# Sequence determinants of a minibinder interface on a *Streptomyces* toxin-2 domain

The surface covered by the binder was a compact, largely basic patch. A target helix rich in lysine and isoleucine formed its centre, and neighbouring loops and a short stretch of strand formed its edge. The target was a restriction endonuclease fold toxin-2 domain-containing protein from *Streptomyces*. The binder was a 68-residue, three-helix minibinder.

Target sequence: MSDLLDAKFIGNPDRSPFISGSKIPDFIRSKITAKLDDEFGRYAAVINDPSNPLTGLRVITNHSGAVPYFQGLMQQHGIPGSVVVR

Starting binder sequence: QSEKERLKKLEELFEEIFAEGTIEQKKEGIKFFKQEVSDMSEEEARDFLEKVAKAVEALLEEIKEALQ

This is the structural model for those sequences.
Amino acid sequence: MSDLLDAKFIGNPDRSPFISGSKIPDFIRSKITAKLDDEFGRYAAVINDPSNPLTGLRVITNHSGAVPYFQGLMQQHGIPGSVVVR
Amino acid sequence: QSEKERLKKLEELFEEIFAEGTIEQKKEGIKFFKQEVSDMSEEEARDFLEKVAKAVEALLEEIKEALQ
Repeated sequence: MSDLLDAKFIGNPDRSPFISGSKIPDFIRSKITAKLDDEFGRYAAVINDPSNPLTGLRVITNHSGAVPYFQGLMQQHGIPGSVVVR
Repeated sequence: QSEKERLKKLEELFEEIFAEGTIEQKKEGIKFFKQEVSDMSEEEARDFLEKVAKAVEALLEEIKEALQ
């Protein structure tokens, strides 16, 4: 029984799609966040399948400004787990 | 390694924008890509910037056709 790990490194917080109020153009933010929404939908399907030996998702990021985004995404998809800053 | 992963994601975004985007979105995309690579090593960013330069040429042709 273990967590699925996902490293989400923030290269430039000033233009990150995962940080509210950043300077990324809106359509680019939307394209990237749509891909993340699809990805987390797949995480939910895998983690919540009782045949899989998974307890949840652990998102590892290097920037605390992205934590609300990933927490919200996990909540929207019903994914157990946590977001960790390292 | 981190720069290589960033470049791979930038290239994927580039392909989507230039396959599907409006002329204005392509213009904004070019500006975004130039900003994103500005802190990368010249060697690693070279191939991507050449791709962007070719895309600018194609965009200019697209603008020319739109004005006809």

In the starting design, binder helix 1 lay along the target helix. Leu13 and Ile17 packed on target Ile28 and Lys31, with Ile17 also reaching Phe27, while Glu16 and Glu20 formed salt bridges with Lys35 and Lys31. Binder helix 2 covered the adjoining loops: Gln25 and Glu28 packed on Phe27, Phe32 packed on Arg15, Ile24 and Ile28, and Gln35 and Glu36 engaged Arg15.

Structures and binding effects alike were computed estimates, not measurements, and would need experimental confirmation. Each variant was compared with the running best, which at the outset was the starting design.

## 1. Q25F, E28V, G29I and E36Y

This variant placed four mutations on binder helix 2. Against the target, it was predicted to perform far worse than the running best, which stayed unchanged. Gln25 and Glu28 had packed on target Phe27, Gly29 had lain near Phe27 and Ile28, and Glu36 had formed a salt bridge with Arg15. With the mutations, the model found no reliable placement for the binder. Loss of the Glu36 charge opposite Arg15 may have contributed, but the mutations were not separated.

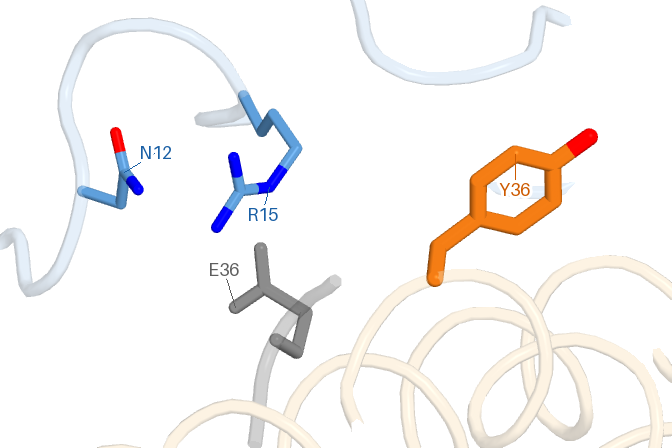
Close-up of E36Y laid onto the earlier design's pose, with the old side chain in gray, the new one in orange and target residues Asn12 and Arg15 in blue. Each close-up shows one of several predicted models, with close polar atoms joined by dashes; only those that persist from model to model count as bonds in the text.

## 2. F32W, Q35G and E36K

These mutations also lay on helix 2, facing target Arg15 and its surroundings. Together they produced tighter predicted binding than the running best, and the variant was carried forward. Trp32 kept the packing of Phe32 on Arg15, Ile24 and Ile28, added Pro25, and formed a side-chain hydrogen bond to the backbone of Arg15. Gly35 retained the backbone hydrogen bond to Arg15 but lost the packing of Gln35. Lys36 gave up the salt bridge of Glu36 and only grazed Arg15.

Elsewhere, binder Arg6 now packed on target Phe9, Lys9 came near the like-charged Lys8, and Glu28 lost its contact with Phe27. The larger aromatic surface of tryptophan is a plausible source of the gain, although the three mutations were not tested apart.

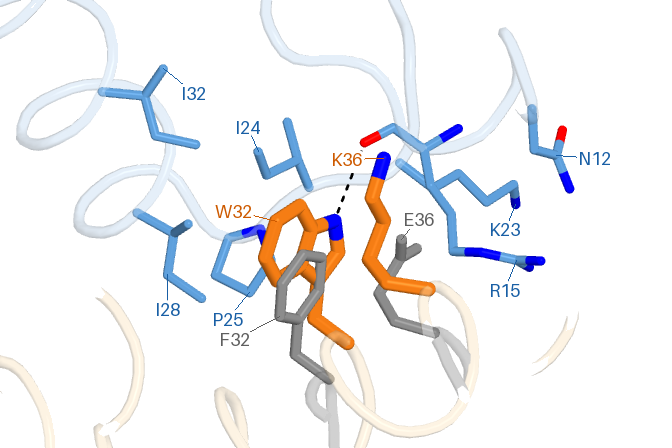
Close-up of F32W and E36K, with target residues Asn12, Arg15, Lys23, Ile24, Pro25, Ile28 and Ile32.

## 3. W32N

This single mutation replaced the helix 2 tryptophan with a small polar residue. Computationally, the binder carrying W32N bound far less favorably than the running best, and Trp32 was kept. Trp32 had packed on target Arg15, Ile24, Pro25 and Ile28 and had hydrogen-bonded to the Arg15 backbone. With asparagine, the predicted docking was no longer dependable. Asparagine probably offered too little nonpolar surface for this partly hydrophobic site.

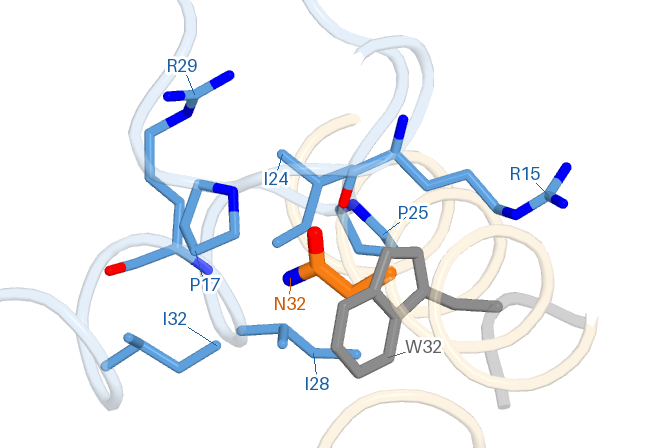
Close-up of W32N laid onto the earlier design's pose, with target residues Arg15, Pro17, Ile24, Pro25, Ile28, Arg29 and Ile32.

## 4. R6Y, L13Y, E16Q and G29A

Three of these mutations fell on helix 1 and G29A on helix 2. Incorporating them was predicted to reduce affinity severely, so the running best was retained. Arg6 had packed on target Phe9, Leu13 on Lys31 and Ile32, and Glu16 had formed salt bridges with Lys31 and Lys35; Gly29 had made only marginal contact. None of these contacts could be assigned with confidence in the variant. Glutamine lacks the charge needed to pair with the lysines, a likely but unisolated contributor.

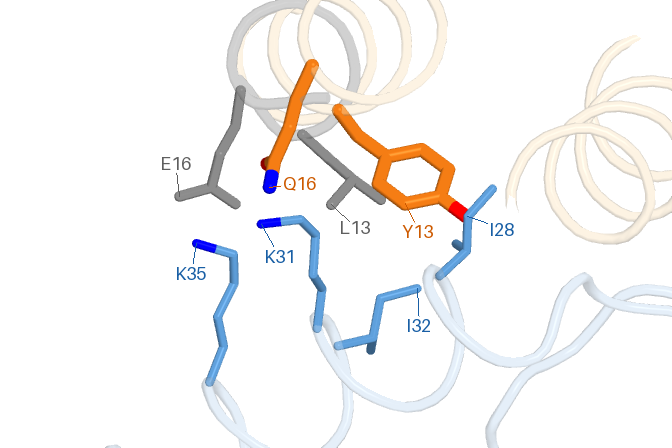
Close-up of E16Q and L13Y laid onto the earlier design's pose, with target residues Ile28, Lys31, Ile32 and Lys35.

## 5. L13Q, Q25N and G35A

Here, one mutation lay on helix 1 and two on helix 2. The predicted effect on target engagement was a large reduction relative to the running best, which was not replaced. Leu13 had packed on target Lys31 and Ile32, Gln25 on Phe27, and Gly35 had supplied a backbone hydrogen bond to Arg15. The variant gave no trustworthy arrangement at the interface. Replacing nonpolar Leu13 with a polar amide may have weakened the packing, but the shares of the three mutations remained unknown.

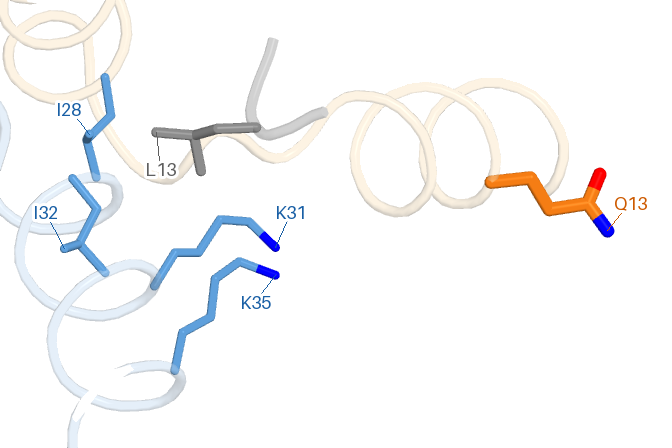
Close-up of L13Q laid onto the earlier design's pose, with target residues Ile28, Lys31, Ile32 and Lys35.

## 6. R6Y, L13E, I17E and W32F

This variant altered three helix 1 positions and the helix 2 tryptophan. Against the target, it was predicted to perform far worse than the running best, and it was not adopted. Leu13 and Ile17 had packed along the target helix, Ile17 touching Phe27, Ile28 and Lys31; Arg6 had packed on Phe9, and Trp32 on the Arg15 region. The model could not place the altered binder securely. Putting charged glutamates at two nonpolar positions was probably costly, and the result did not isolate W32F.

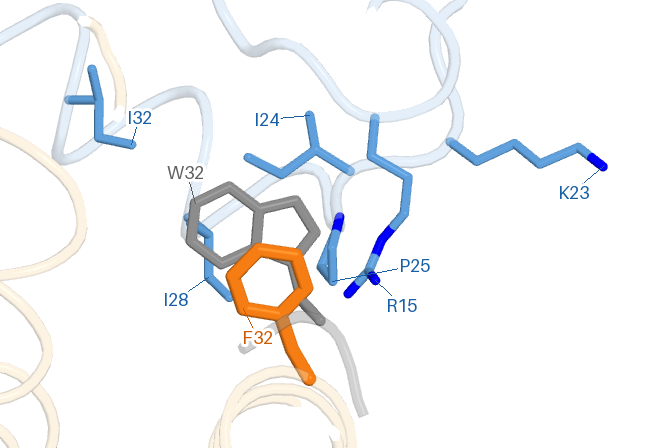
Close-up of W32F, with target residues Arg15, Lys23, Ile24, Pro25, Ile28 and Ile32.

## 7. E16R

This mutation reversed the charge at a single helix 1 position. E16R in the binder produced far looser predicted binding than the running best, which kept Glu16. That glutamate had formed salt bridges with target Lys31 and Lys35. After the change, no well-defined complex was predicted. Repulsion between arginine and the nearby lysines is the simplest inference.

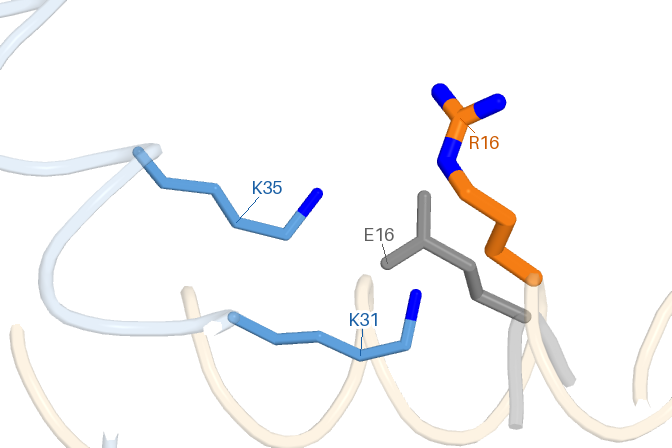
Close-up of E16R laid onto the earlier design's pose, with target residues Lys31 and Lys35.

## 8. L13D, I17G, Q25F and G35D

Two mutations on helix 1 were combined with two on helix 2. Computationally, this binder bound far less favorably than the running best, which was left as it was. Leu13 and Ile17 had packed on the target helix, Gln25 on Phe27, and Gly35 had held Arg15 through its backbone. The predicted interface lost its definition. Removing nonpolar side chains at positions 13 and 17 probably hurt, though the set could not be resolved into individual effects.

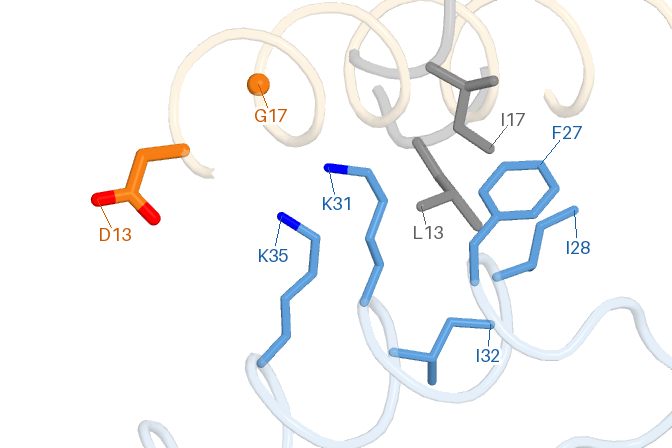
Close-up of L13D and I17G laid onto the earlier design's pose, with target residues Phe27, Ile28, Lys31, Ile32 and Lys35.

## 9. G35D

This mutation added an acidic side chain on helix 2 beside target Arg15. Incorporating G35D was predicted to reduce affinity, and Gly35 was retained. The backbone hydrogen bond to Arg15 persisted, and Asp35 added both packing and a salt bridge with the same residue. The listed contacts therefore did not explain the loss.

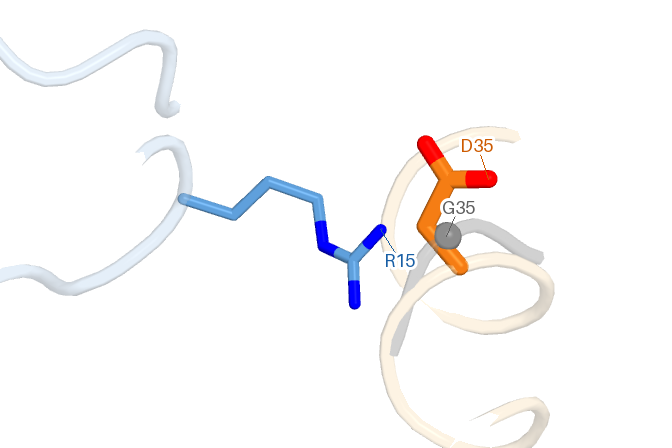
Close-up of G35D, with target residue Arg15.

## 10. R6L, E20A, Q25R and D39E

These mutations spanned helices 1 and 2. Their combined effect on target engagement was predicted to be a large reduction relative to the running best, which was kept. Arg6 had packed on target Phe9, Glu20 had formed a salt bridge with Lys31, Gln25 had packed on Phe27, and Asp39 on Asn12. No credible pose remained from which to read the new contacts. Alanine could not replace the charge of Glu20, but that loss was not tested alone.

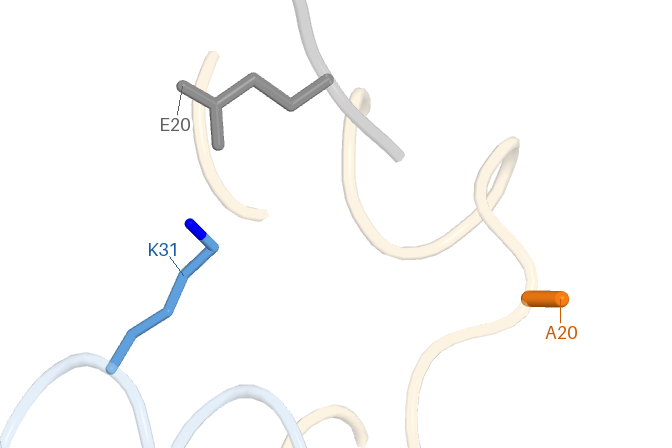
Close-up of E20A laid onto the earlier design's pose, with target residue Lys31.

## 11. D39N

This mutation exchanged an acid for its similarly sized amide near the end of helix 2. Against the target, the D39N form was predicted to perform far worse than the running best, so Asp39 remained. Asp39 had packed on target Asn12, whereas the variant's position on the target was uncertain. Because size barely changed, the negative charge probably mattered, perhaps through nearby Arg15.

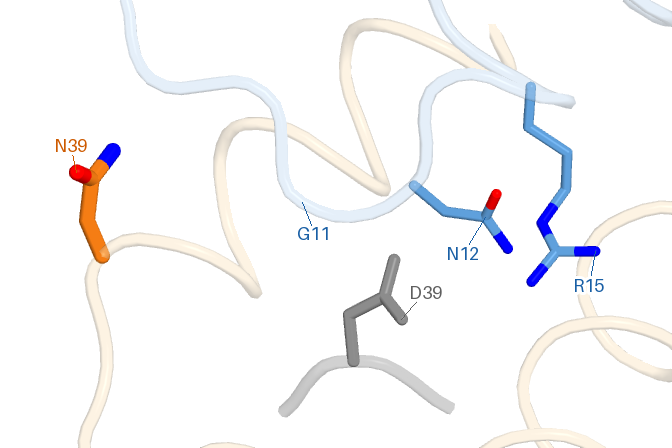
Close-up of D39N laid onto the earlier design's pose, with target residues Gly11, Asn12 and Arg15.

## 12. L49R

This mutation lay on helix 3, away from the target. L49R in the binder produced tighter predicted binding than the running best and was carried forward. Neither Leu49 nor Arg49 held a lasting target contact, so the interface did not account for the gain.

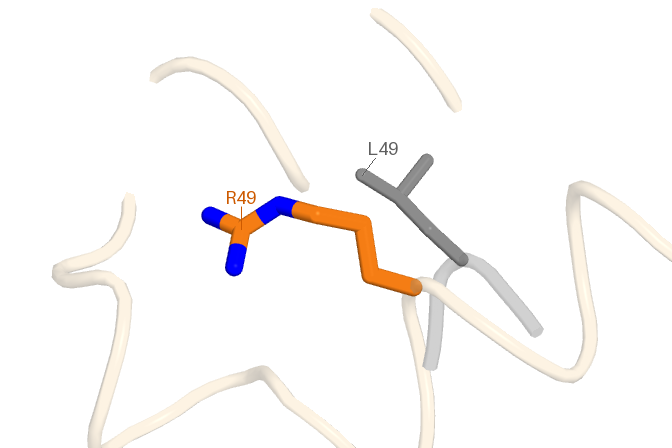
Close-up of L49R, with no target residue close enough to be drawn.

## 13. L7I, D39E, V56A and L67K

Only D39E, on helix 2, altered a residue touching the target; L7I lay on helix 1 and V56A and L67K on helix 3. Computationally, this binder bound favorably compared with the running best and replaced it. Asp39 had by then engaged Asn12 by packing and a hydrogen bond, and Arg15 by a salt bridge. Glu39 kept the salt bridge, hydrogen-bonded to the Asn12 backbone, and packed on Gly11, Asn12 and Arg15. The longer acidic side chain may have helped, but the other mutations could also have contributed.

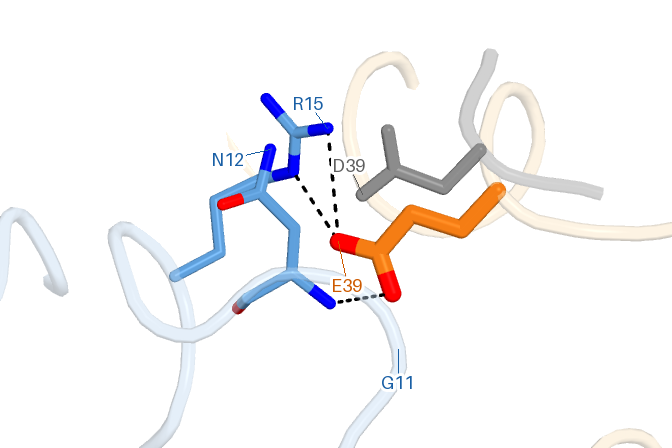
Close-up of D39E, with target residues Gly11, Asn12 and Arg15.

## 14. E16I, I17A, E28M and E39L

This variant changed two residues on each of helices 1 and 2. Incorporating the mutations was predicted to reduce affinity drastically, and the running best stood. Glu16 had paired with target Lys31 and Lys35, Ile17 had packed on Phe27, Ile28 and Lys31, Glu28 on Pro25, and Glu39 had engaged Gly11, Asn12 and Arg15. The new side chains had no dependable predicted positions. Loss of acidic partners for the basic target residues was a probable factor, although the mutations were tested only together.

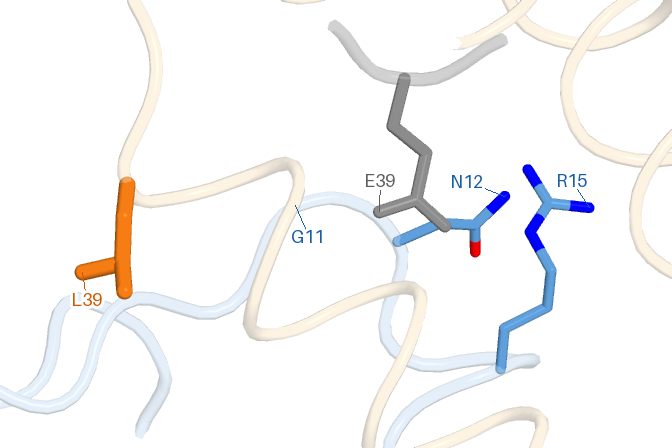
Close-up of E39L laid onto the earlier design's pose, with target residues Gly11, Asn12 and Arg15.

## 15. F14L, F18M and E28A

F14L and F18M changed helix 1 residues without steady target contacts, while E28A lay at the helix 2 interface. The predicted effect on target engagement was a reduction relative to the running best, which was not updated. Ala28 still packed on target Pro25, but Arg6 lost Phe9 and Lys36 lost Arg15. Changes to the aromatic residues may have disturbed the binder indirectly; this variant alone could not establish that.

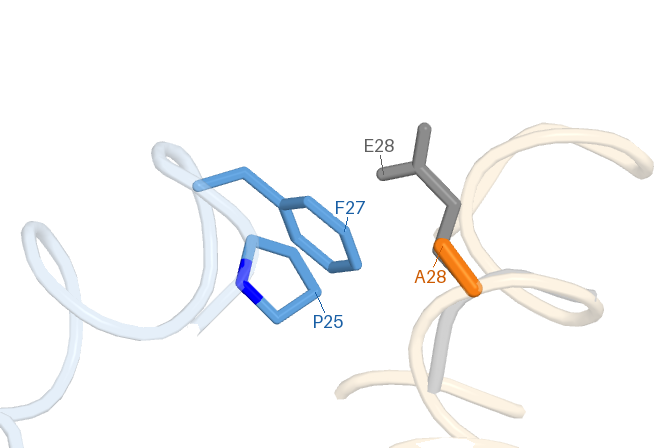
Close-up of E28A in the variant also carrying F14L and F18M, with target residues Pro25 and Phe27.

## 16. R6K, E16Y, E20K and K36E

Three mutations altered helix 1 and one altered helix 2. Against the target, this form was predicted to perform far worse than the running best, which was retained. Tyr16 packed on target Lys31 but lost the salt bridges of Glu16 with Lys31 and Lys35. Lys20 lost the Lys31 salt bridge, and Lys6 lost contact with Phe9. Glu36 did gain a salt bridge with Arg15, without rescuing the combination. The loss of negative charge facing the target lysines probably outweighed that gain.

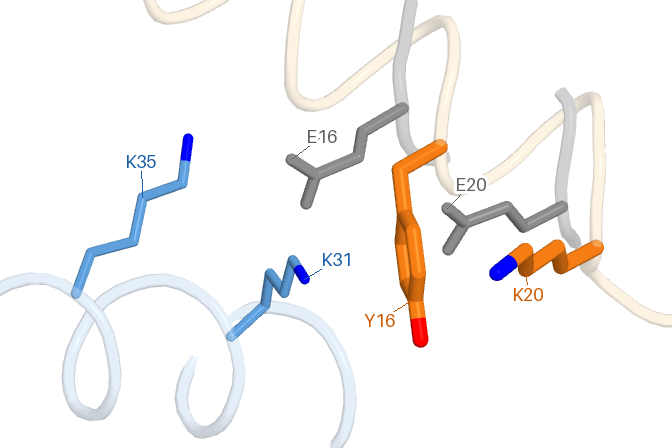
Close-up of E16Y and E20K, with target residues Lys31 and Lys35.

## 17. E28A

This variant tested the helix 2 mutation alone. E28A in the binder produced predicted binding about equivalent to that of the running best, which kept Glu28. Glutamate and alanine both packed on target Pro25, suggesting that charge was unimportant there. By comparison, the earlier loss with F14L and F18M probably came from one or both of those mutations.

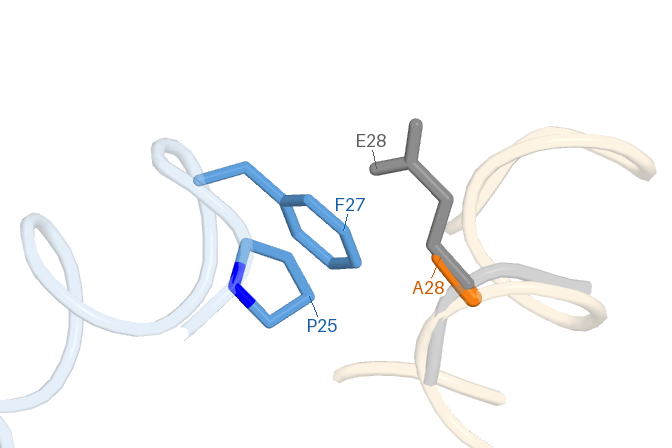
Close-up of E28A as a single mutation, with target residues Pro25 and Phe27.

## 18. E16R

The charge reversal on helix 1 was repeated in the newer background. Computationally, the binder carrying E16R bound unfavorably compared with the running best, so Glu16 was retained. Its salt bridges with target Lys31 and Lys35 gave way to an arginine close to the like-charged Lys31. Trp32 also lost packing on Ile32, and Glu39 on Gly11. Charge repulsion again offered a consistent explanation.

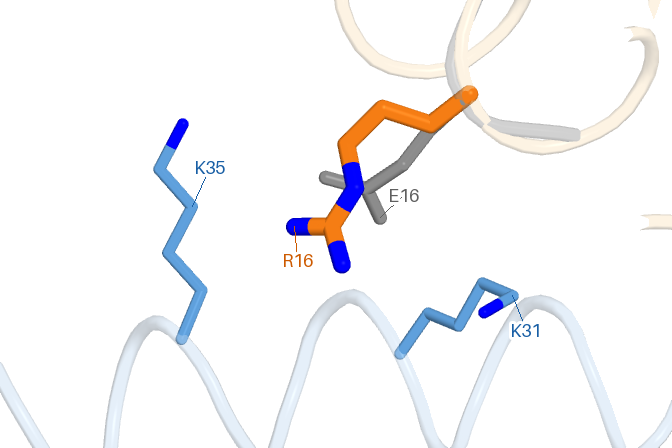
Close-up of E16R in the newer background, with target residues Lys31 and Lys35.

## The overall best design

The best design was the variant that introduced L7I, D39E, V56A and L67K, built on F32W, Q35G, E36K and L49R. It was predicted to bind far better than the starting design.

Final binder sequence: QSEKERIKKLEELFEEIFAEGTIEQKKEGIKWFKGKVSEMSEEEARDFREKVAKAAEALLEEIKEAKQ

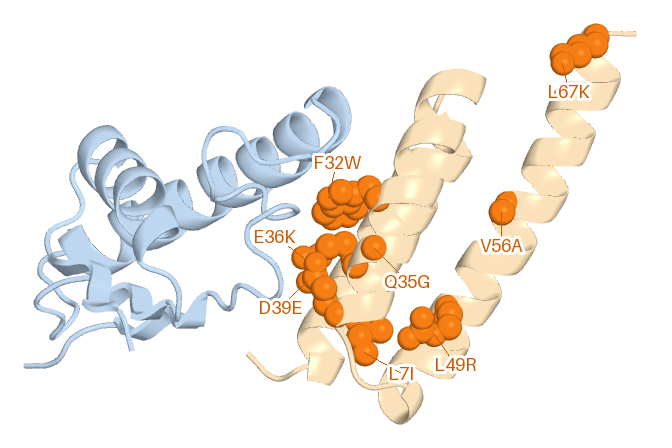
The whole final complex, with the target in pale blue, the binder in pale orange and the side chains that differ from the start as orange spheres.

## What this target wants from a binder

The predictions favored an acidic and nonpolar helix 1 against the target helix. Glu16 had the clearest support: arginine was unfavorable in both backgrounds, consistent with a need for negative charge facing Lys31 and Lys35. Glu20 appeared to serve Lys31 similarly, but was changed only in combinations. Leu13 and Ile17 suited the nonpolar surface around Ile28; polar, charged or much smaller replacements there always accompanied large predicted losses, though never in isolation.

On helix 2, the predictions favored a large aromatic residue at position 32, with tryptophan the best supported and asparagine strongly disfavored. Position 39 favored an acid near Asn12 and Arg15; glutamate was present in the best design, but its advantage over aspartate was not isolated. Gly35 was preferable to aspartate even though aspartate gained a salt bridge, a warning against judging a mutation by added contacts alone. Position 28 tolerated alanine. Lys36 belonged to the best design, but its own contribution remained unresolved, as did those of Arg6 and Gln25.

Away from the interface, L49R was predicted to help without touching the target, while altering Phe14 and Phe18 together appeared risky. Overall, the predictions favored keeping acids opposite the target's lysines and Arg15, preserving nonpolar packing between them, and avoiding positive charge at position 16.